# A nanobody against gamma-glutamylcyclotransferase

Let's begin with a single glutamate. It sits in a loop of our target, gamma-glutamylcyclotransferase from a Vulcanimicrobiota bacterium, and the starting nanobody cradles it in backbone hydrogen bonds. Every structure here is computed, and every statement about binding is inferred from those models, with nothing measured.

The target: MAASSAAFVDSVFVYGLLKRGFSLHHHMAQGVFAGTATVQGALCSVGQYPGLVEGAGMVRGEVYRFADIAIALEVLDEIEEYDPSNPEQSEFVRRVRPATFDADKRVVQAWCYVYNRDTKGLAPIKPGVWEQPSP

The starting nanobody: EVQLVESGGGLVQAGGSLRLSCAASGRSISSFSVGWFRQAPGKERTFVARIGSIRGSTYYADSVKGRFTISRDNAKNTVYLQMNSLKPEDTAIYYCAALDISGGIVRYAYWGQGTQVTVSS

Folding the sequences together gives this model.
């Protein structure tokens, strides 16, 4: 009798360039859009893209579910430039966070890429939404 | 398809420096994460350094951290590996490679032919 695996997180929360209408969204093509959602925290401007950091506010984004999350995370790790064998060297790291759906307030655990550098000097993004107008 | 050609290898005394170049043709290097790898005689090819295509994040093997610096010059379509404080243990053939994620599989699909670096004591 095989032992059951640890809880399996097959959802990803995105808040930046992977969102619908943004330049990297095509990398979400193998996922199924599950809805708009929020996670607790704050956004900072990190050059041409946002970074999710600790904070008391809410960050707005989108949740996608993947049938093969392991493959999806390999691709997304490369897009986010996260190296799981060198997390201390990574500008962004992958964490599991509760995401609350806008429509029904249900909560799912989702993978998020959170900023892993000193935030001194970074401009905050209020109201916790990345709204770059470029396609 | 992108073609990669390494250059800048050679013989150098321990403590010395070399700069390797990875020149791309066919496609822009700006579209690819690029890695440097090395293979010493009788050993497996091992990771040295990597630079991302989007954010320019850099990663280094522990054995070279603080001594080697990877950089990218998109205008010259070239990625560099600056190697300082070289040790005899750094002797190897050095390869650059470009990462392909277009098929939903992450792999280094494009490789150069390699350049020899020999560090004498």
């Amino acid at each position: 009798m095989a032992a059951s695996s640890a809880a399996f997180v097959d959802s990803v929360f995105v808040y930046g360039l992977l969102k619908r209408g943004f330049s990297l969204h095509h990398h979400m093509a193998q996922g199924v859009f599950a809805g708009t959602a929020t996670v607790q925290g704050a956004l900072c401007s990190v050059g041409q893209y946002p970074g999710l950091v600790e904070g008391a506010g809410m960050v707005r984004g989108e949740v996608y579910r993947f049938a093969d999350i392991a493959i999806a995370l390999e691709v997304l790790d490369e897009i986010e430039e996260y190296d799981p064998s060198n997390p201390e060297q990574s500008e962004f790291v992958r964490r599991v966070r509760p995401a609350t759906f806008d429509a029904d307030k249900r909560v799912v655990q989702a993978w998020c890429y959170v900023y892993n550098r000193d935030t001194k000097g970074l401009a905050p993004i209020k109201p916790g939404v990345w709204e770059q107008p470029s396609p | 398809e992108v073609q990669l050609v390494e250059s800048g290898g050679g013989l150098v005394q321990a403590g010395g420096s070399l700069r390797l170049s990875c020149a791309a043709s066919g496609r822009s290097i700006s579209s690819f994460s690029v890695g440097w790898f090395r293979q010493a005689p009788g050993k497996e090819r091992t990771f040295v350094a990597r630079i991302g295509s989007i954010r320019g994040s850099t990663y280094y093997a522990d054995s070279v951290k603080g001594r080697f610096t990877i950089s990218r010059d998109n205008a010259k379509n070239t990625v560099y590996l600056q190697m300082n404080s070289l040790k005899p243990e750094d002797t190897a053939i050095y390869y650059c490679a470009a990462l392909d994620i277009s098929g939903g599989i992450v792999r280094y699909a494009y490789w150069g032919q390699g350049t020899q670096v020999t560090v004498s004591s």

We number each chain sequentially, without an antibody scheme, which makes our glutamate E81. The binder's CDR2 loop surrounds it, while CDR3 lies against the target helix carrying E74, V75, E78 and I79. Each design is built from, and compared with, the best so far, which we call the parent sequence.

## CDR3 and the target helix

We start with L99R and G103L, both in CDR3. The predicted outcome is a large loss of binding to the target. In the parent, L99 rests against the target's E78, and G103 has no lasting partner. Arginine beside glutamate sounds attractive, yet the variant cannot be placed reliably on the target. Either larger side chain might disturb the loop.

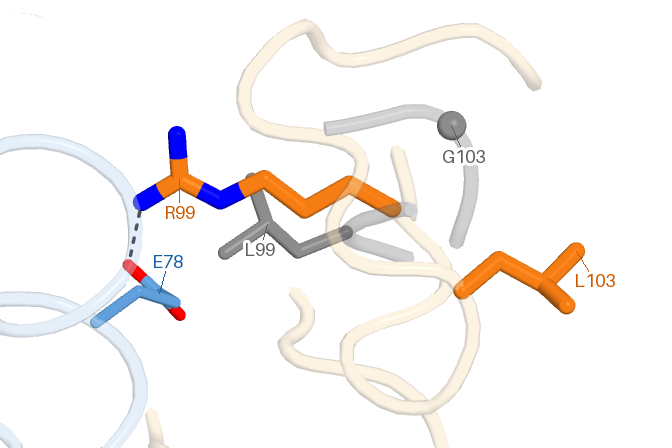
L99R and G103L are shown with target E78, with old side chains in gray, new ones in orange and target residues in blue. Only one of the repeated predictions is pictured each time, with dashes for its possible hydrogen bonds; only those that persist from model to model count as bonds in the text.

Against the target, T58L in CDR2 with V106F in CDR3 makes for a much worse predicted binder. T58 only grazes the target's Q89, whereas V106 nestles against its E74, V75 and E78. No dependable complex emerges, so we can only suspect that a phenyl ring is too bulky for the valine's place.

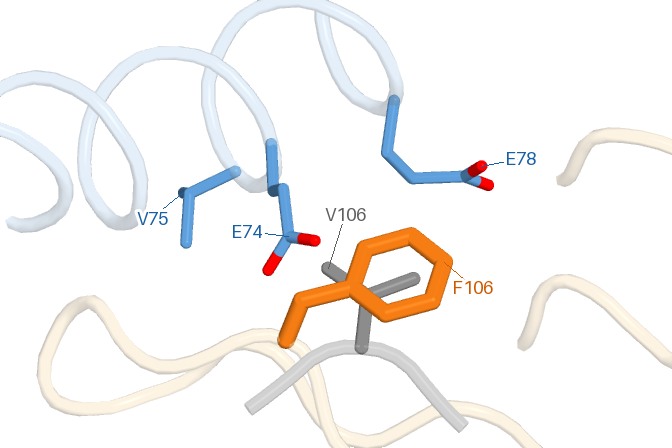
V106F is shown with target E74, V75 and E78.

## CDR2 and the loop around E81

Provided R55G and G56D are present, the binder's hold is expected to loosen sharply. R55 lies against the target's Y49 and F92, forms a salt bridge with E80 and hydrogen-bonds to its backbone. The backbones of R55 and G56 also bond to E81. The variant's position is uncertain, but glycine discards the arginine side chain, and aspartate brings negative charge to an acidic patch.

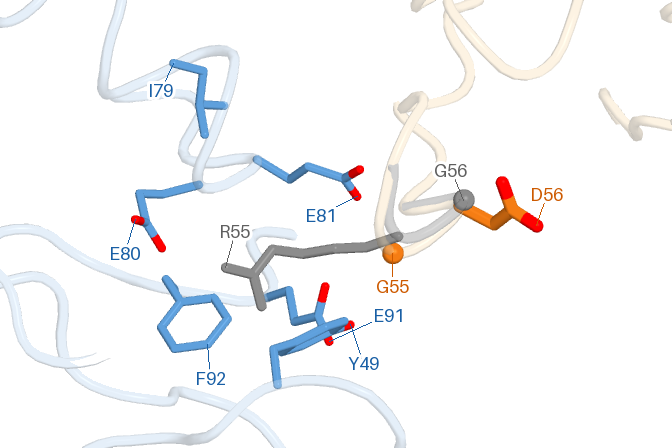
R55G and G56D appear with target Y49, E80, E81 and F92.

Next come G52N and I54V, whose computed outcome is a large loss of binding. G52 sits just within reach of the target's E81, and I54 makes hydrophobic contact with its L24 and I79. Without a trustworthy model of the variant, crowding by asparagine and poorer filling by valine both remain plausible.

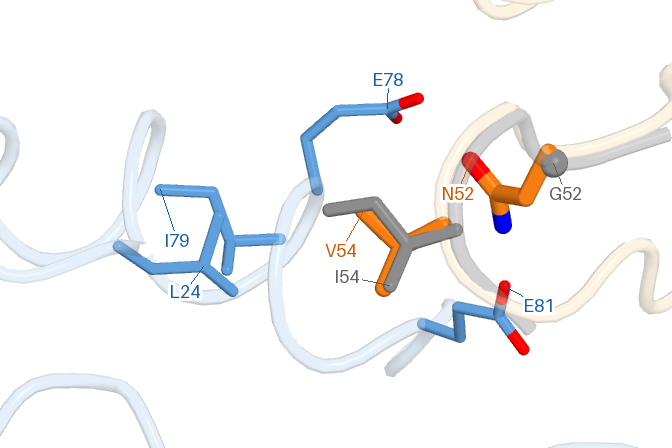
I54V and G52N appear with target L24, E78, I79 and E81.

Pairing G52R with R55G makes for a far worse binder in the prediction. The loop keeps its net charge, but loses the side chain that reaches the target's E80 and gains bulk beside E81. It finds no convincing placement, which suggests that where the charge sits matters.

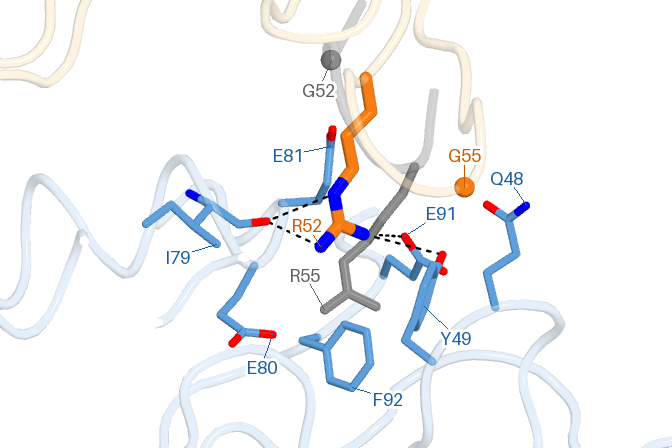
R55G and G52R are drawn with target Q48, Y49, E80, E81 and F92.

With G52N and R55I present, the modelled hold loosens greatly. Isoleucine could in principle meet the target's Y49 and F92, but it cannot reproduce arginine's salt bridge to E80, and asparagine again adds atoms near E81. The new contacts are too uncertain to read.

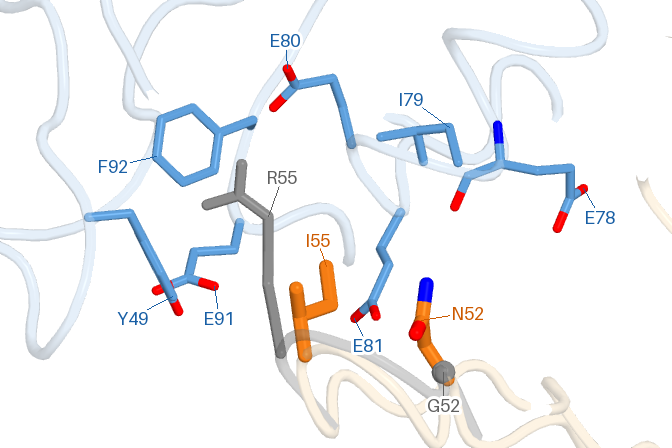
R55I and G52N, laid onto the parent's pose, are shown with target Y49, E78, E80, E81 and F92.

Now take I54L in CDR2 and S102E in CDR3. The predicted outcome is a gain in binding. Position 54 keeps its backbone bond to E81, while its side chain trades the target's L24 and I79 for Y49, on a strand. Where S102 has no regular partner, E102 hydrogen-bonds to the target's H26. Either change could account for the gain, which comes although binder Y59 loses its hydrogen bond to target S90. Both mutations enter the parent sequence.

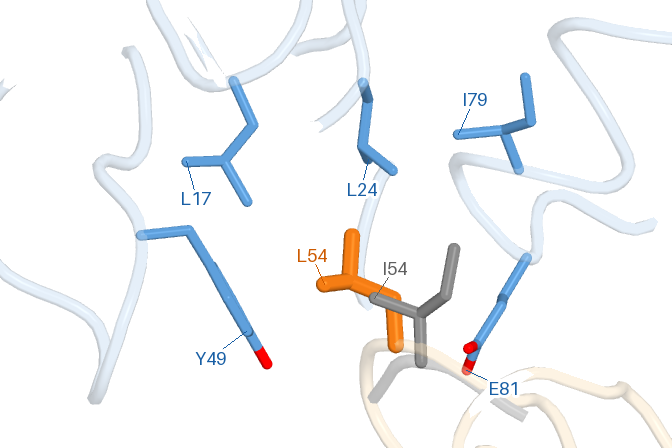
I54L is shown among target L17, L24, Y49, I79 and E81.

From this new parent, L54I with R55G makes for a much worse predicted binder. Both original side chains touch the target's Y49, and the variant has no well-defined position. Since isoleucine at 54 is compatible with the starting complex, suspicion falls mainly on losing R55 and its bridge to E80.

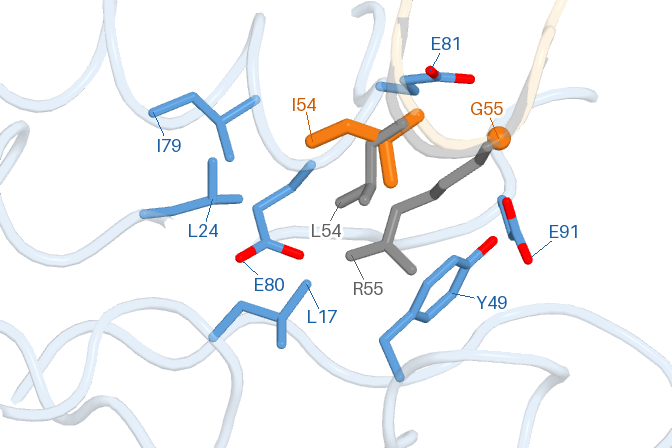
R55G and L54I are shown with target L24, Y49, I79, E80 and E81.

Provided R55P and V106S are present, we expect a far looser hold. Proline lacks both arginine's charge and the backbone NH that could donate a bond to the target's E81. In CDR3, serine offers the target helix less nonpolar surface than valine. These are inferences, since no reliable arrangement is found.

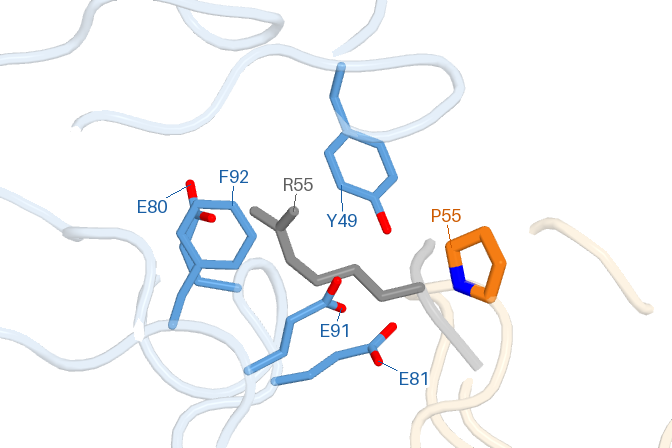
R55P, superimposed on the parent's pose, appears with target Y49, E80, E81, E91 and F92.

The computed outcome of G52I with R55Y is a large loss of binding. Tyrosine might suit the target's aromatic Y49 and F92, but it offers E80 no positive charge, and isoleucine may crowd E81. The model settles on no credible complex, and the parent stays.

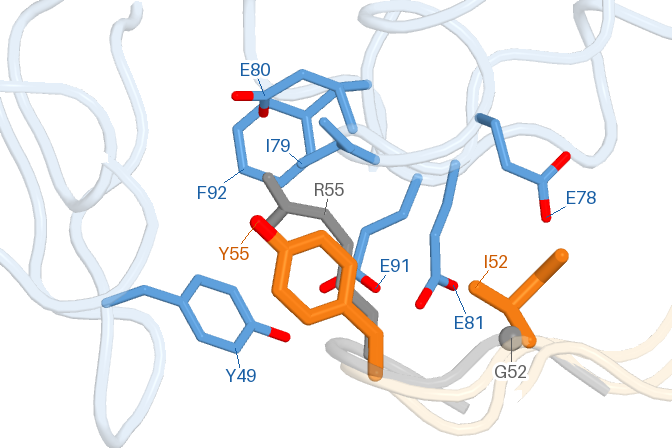
R55Y and G52I appear with target Y49, E78, E80, E81 and F92.

## Along the acidic stretch, from E78 to D83

G56Q in CDR2 with I101L in CDR3 makes for a better predicted binder. Q56 keeps the backbone bond to the target's E81, so that bond does not require glycine. Position 101 stays against the target's V75 and I79 and exchanges H27 for E78. Leucine's shape may fit the helix better, though we cannot separate the two mutations. Both are carried forward.

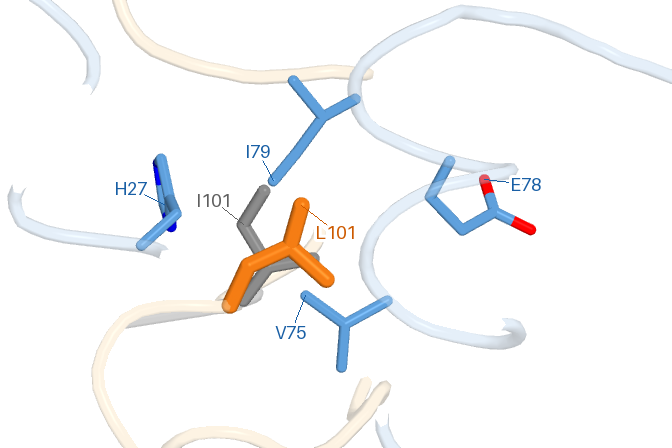
I101L is drawn with target H27, V75, E78 and I79.

Once F32Y in CDR1 and Y59R in CDR2 are present, the modelled hold tightens. Position 32 makes no persistent target contact before or after. Y59 leans on the target's D83 and bonds to the backbone of E81. R59 bonds to the backbone of Y82 instead, stays against D83 and adds a salt bridge to it. That charge pairing is the likelier explanation, although F32Y could act indirectly. Both join the parent sequence.

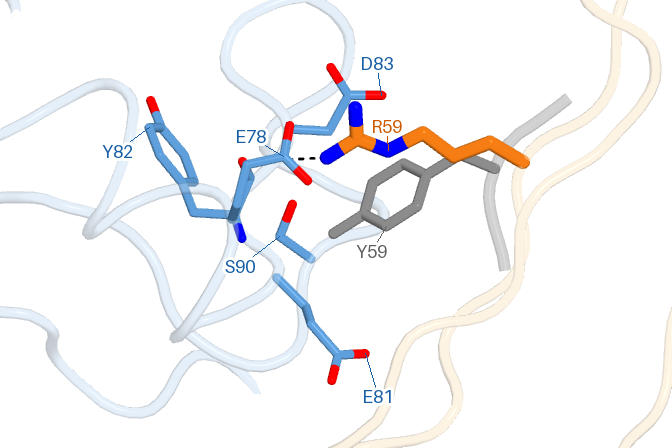
Y59R is drawn with target E78, E81, Y82, D83 and S90.

Consider G52K in CDR2 with I105T in CDR3. The predicted outcome is a large loss of binding. Unlike glycine, K52 forms a salt bridge with the target's E78 and bonds to its backbone, and binder L101 picks up contact with H27. But the binder's S53, L54 and R55 all lose their backbone bonds to E81. Position 105 only skims the target either way, so the lysine probably earns its salt bridge by displacing the cradle.

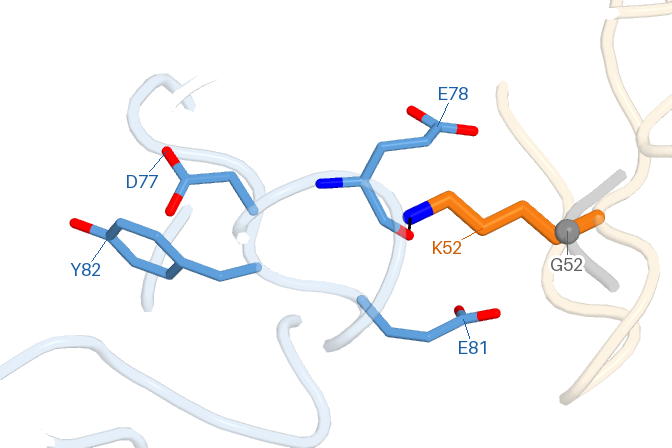
G52K is shown with target D77, E78, E81 and Y82.

S57R in CDR2 with I105F in CDR3 makes for a far worse computed binder. R57 keeps the backbone bond to the target's E81 and reaches the backbone of Q89, but serine's side-chain hydrogen bond to E81 is gone. The new positive charge also sits near the target's R117. Position 105 remains marginal, so the lost bond and charge repulsion are reasonable suspects.

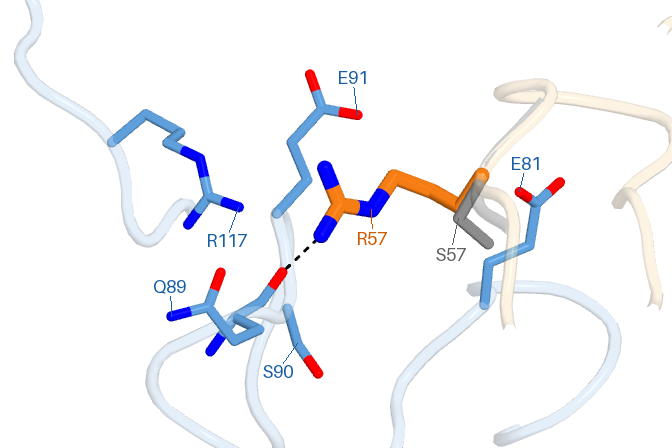
S57R is shown with target E81, Q89, S90, E91 and R117.

Provided R55L and E102P are present, the hold is predicted to loosen greatly. Leucine cannot replace arginine's salt bridge to the target's E80, and proline cannot supply glutamate's hydrogen bond to H26. Proline may also reshape CDR3, but the variant's placement is too doubtful to tell.

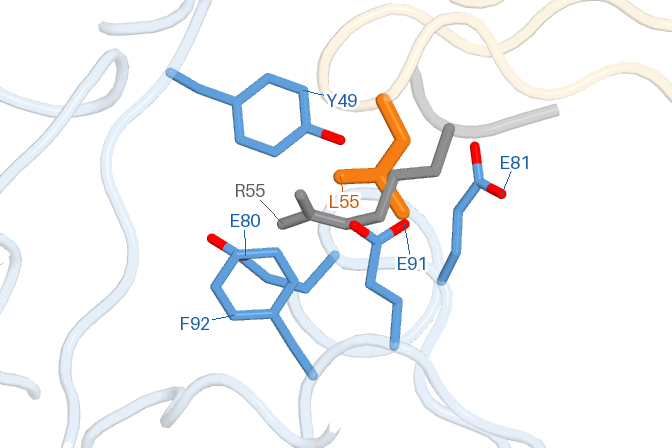
R55L appears with target Y49, E80, E81, E91 and F92.

## The whole interface

Our best design carries F32Y, I54L, G56Q, Y59R, I101L and S102E. Its interface is modelled with confidence, and it is predicted to bind far better than the starting nanobody.

Its sequence: EVQLVESGGGLVQAGGSLRLSCAASGRSISSYSVGWFRQAPGKERTFVARIGSLRQSTRYADSVKGRFTISRDNAKNTVYLQMNSLKPEDTAIYYCAALDLEGGIVRYAYWGQGTQVTVSS

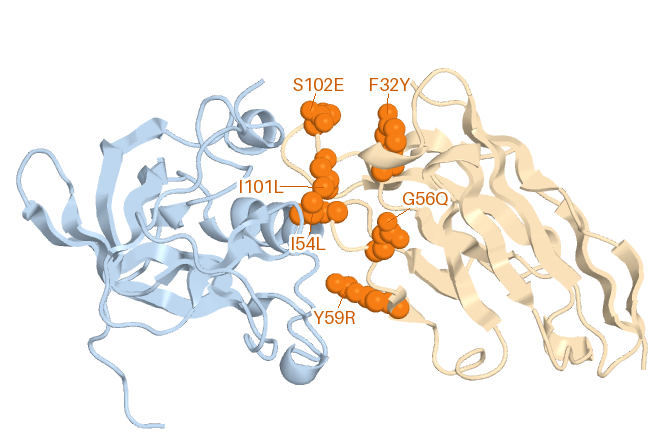
The final complex has the target in pale blue and the binder in pale orange, with side chains that differ from the start as orange spheres.

So what does this target want? The predictions favor a CDR2 whose backbone, from 53 to 57, wraps the target's E81, with glycine at 52 and a small hydrogen-bonding serine at 57. They favor binder arginines at 50, 55 and 59, facing the target's E78, E80 and D83 respectively. Around these sit aliphatic side chains, L54 against the target's Y49 and L99, L101 and V106 along its helix, while E102 offers a hydrogen bond to its H26.

Because mutations come in pairs, single positions deserve cautious conclusions. Still, every design replacing the binder's G52 or R55 fares far worse in the predictions, as do those with an aromatic or polar residue at 106. The models also argue against adding positive charge merely because the site is acidic: designs with it at 52, 57 or 99 fall well behind. They favor charge that meets a partner while leaving the cradle around E81 intact.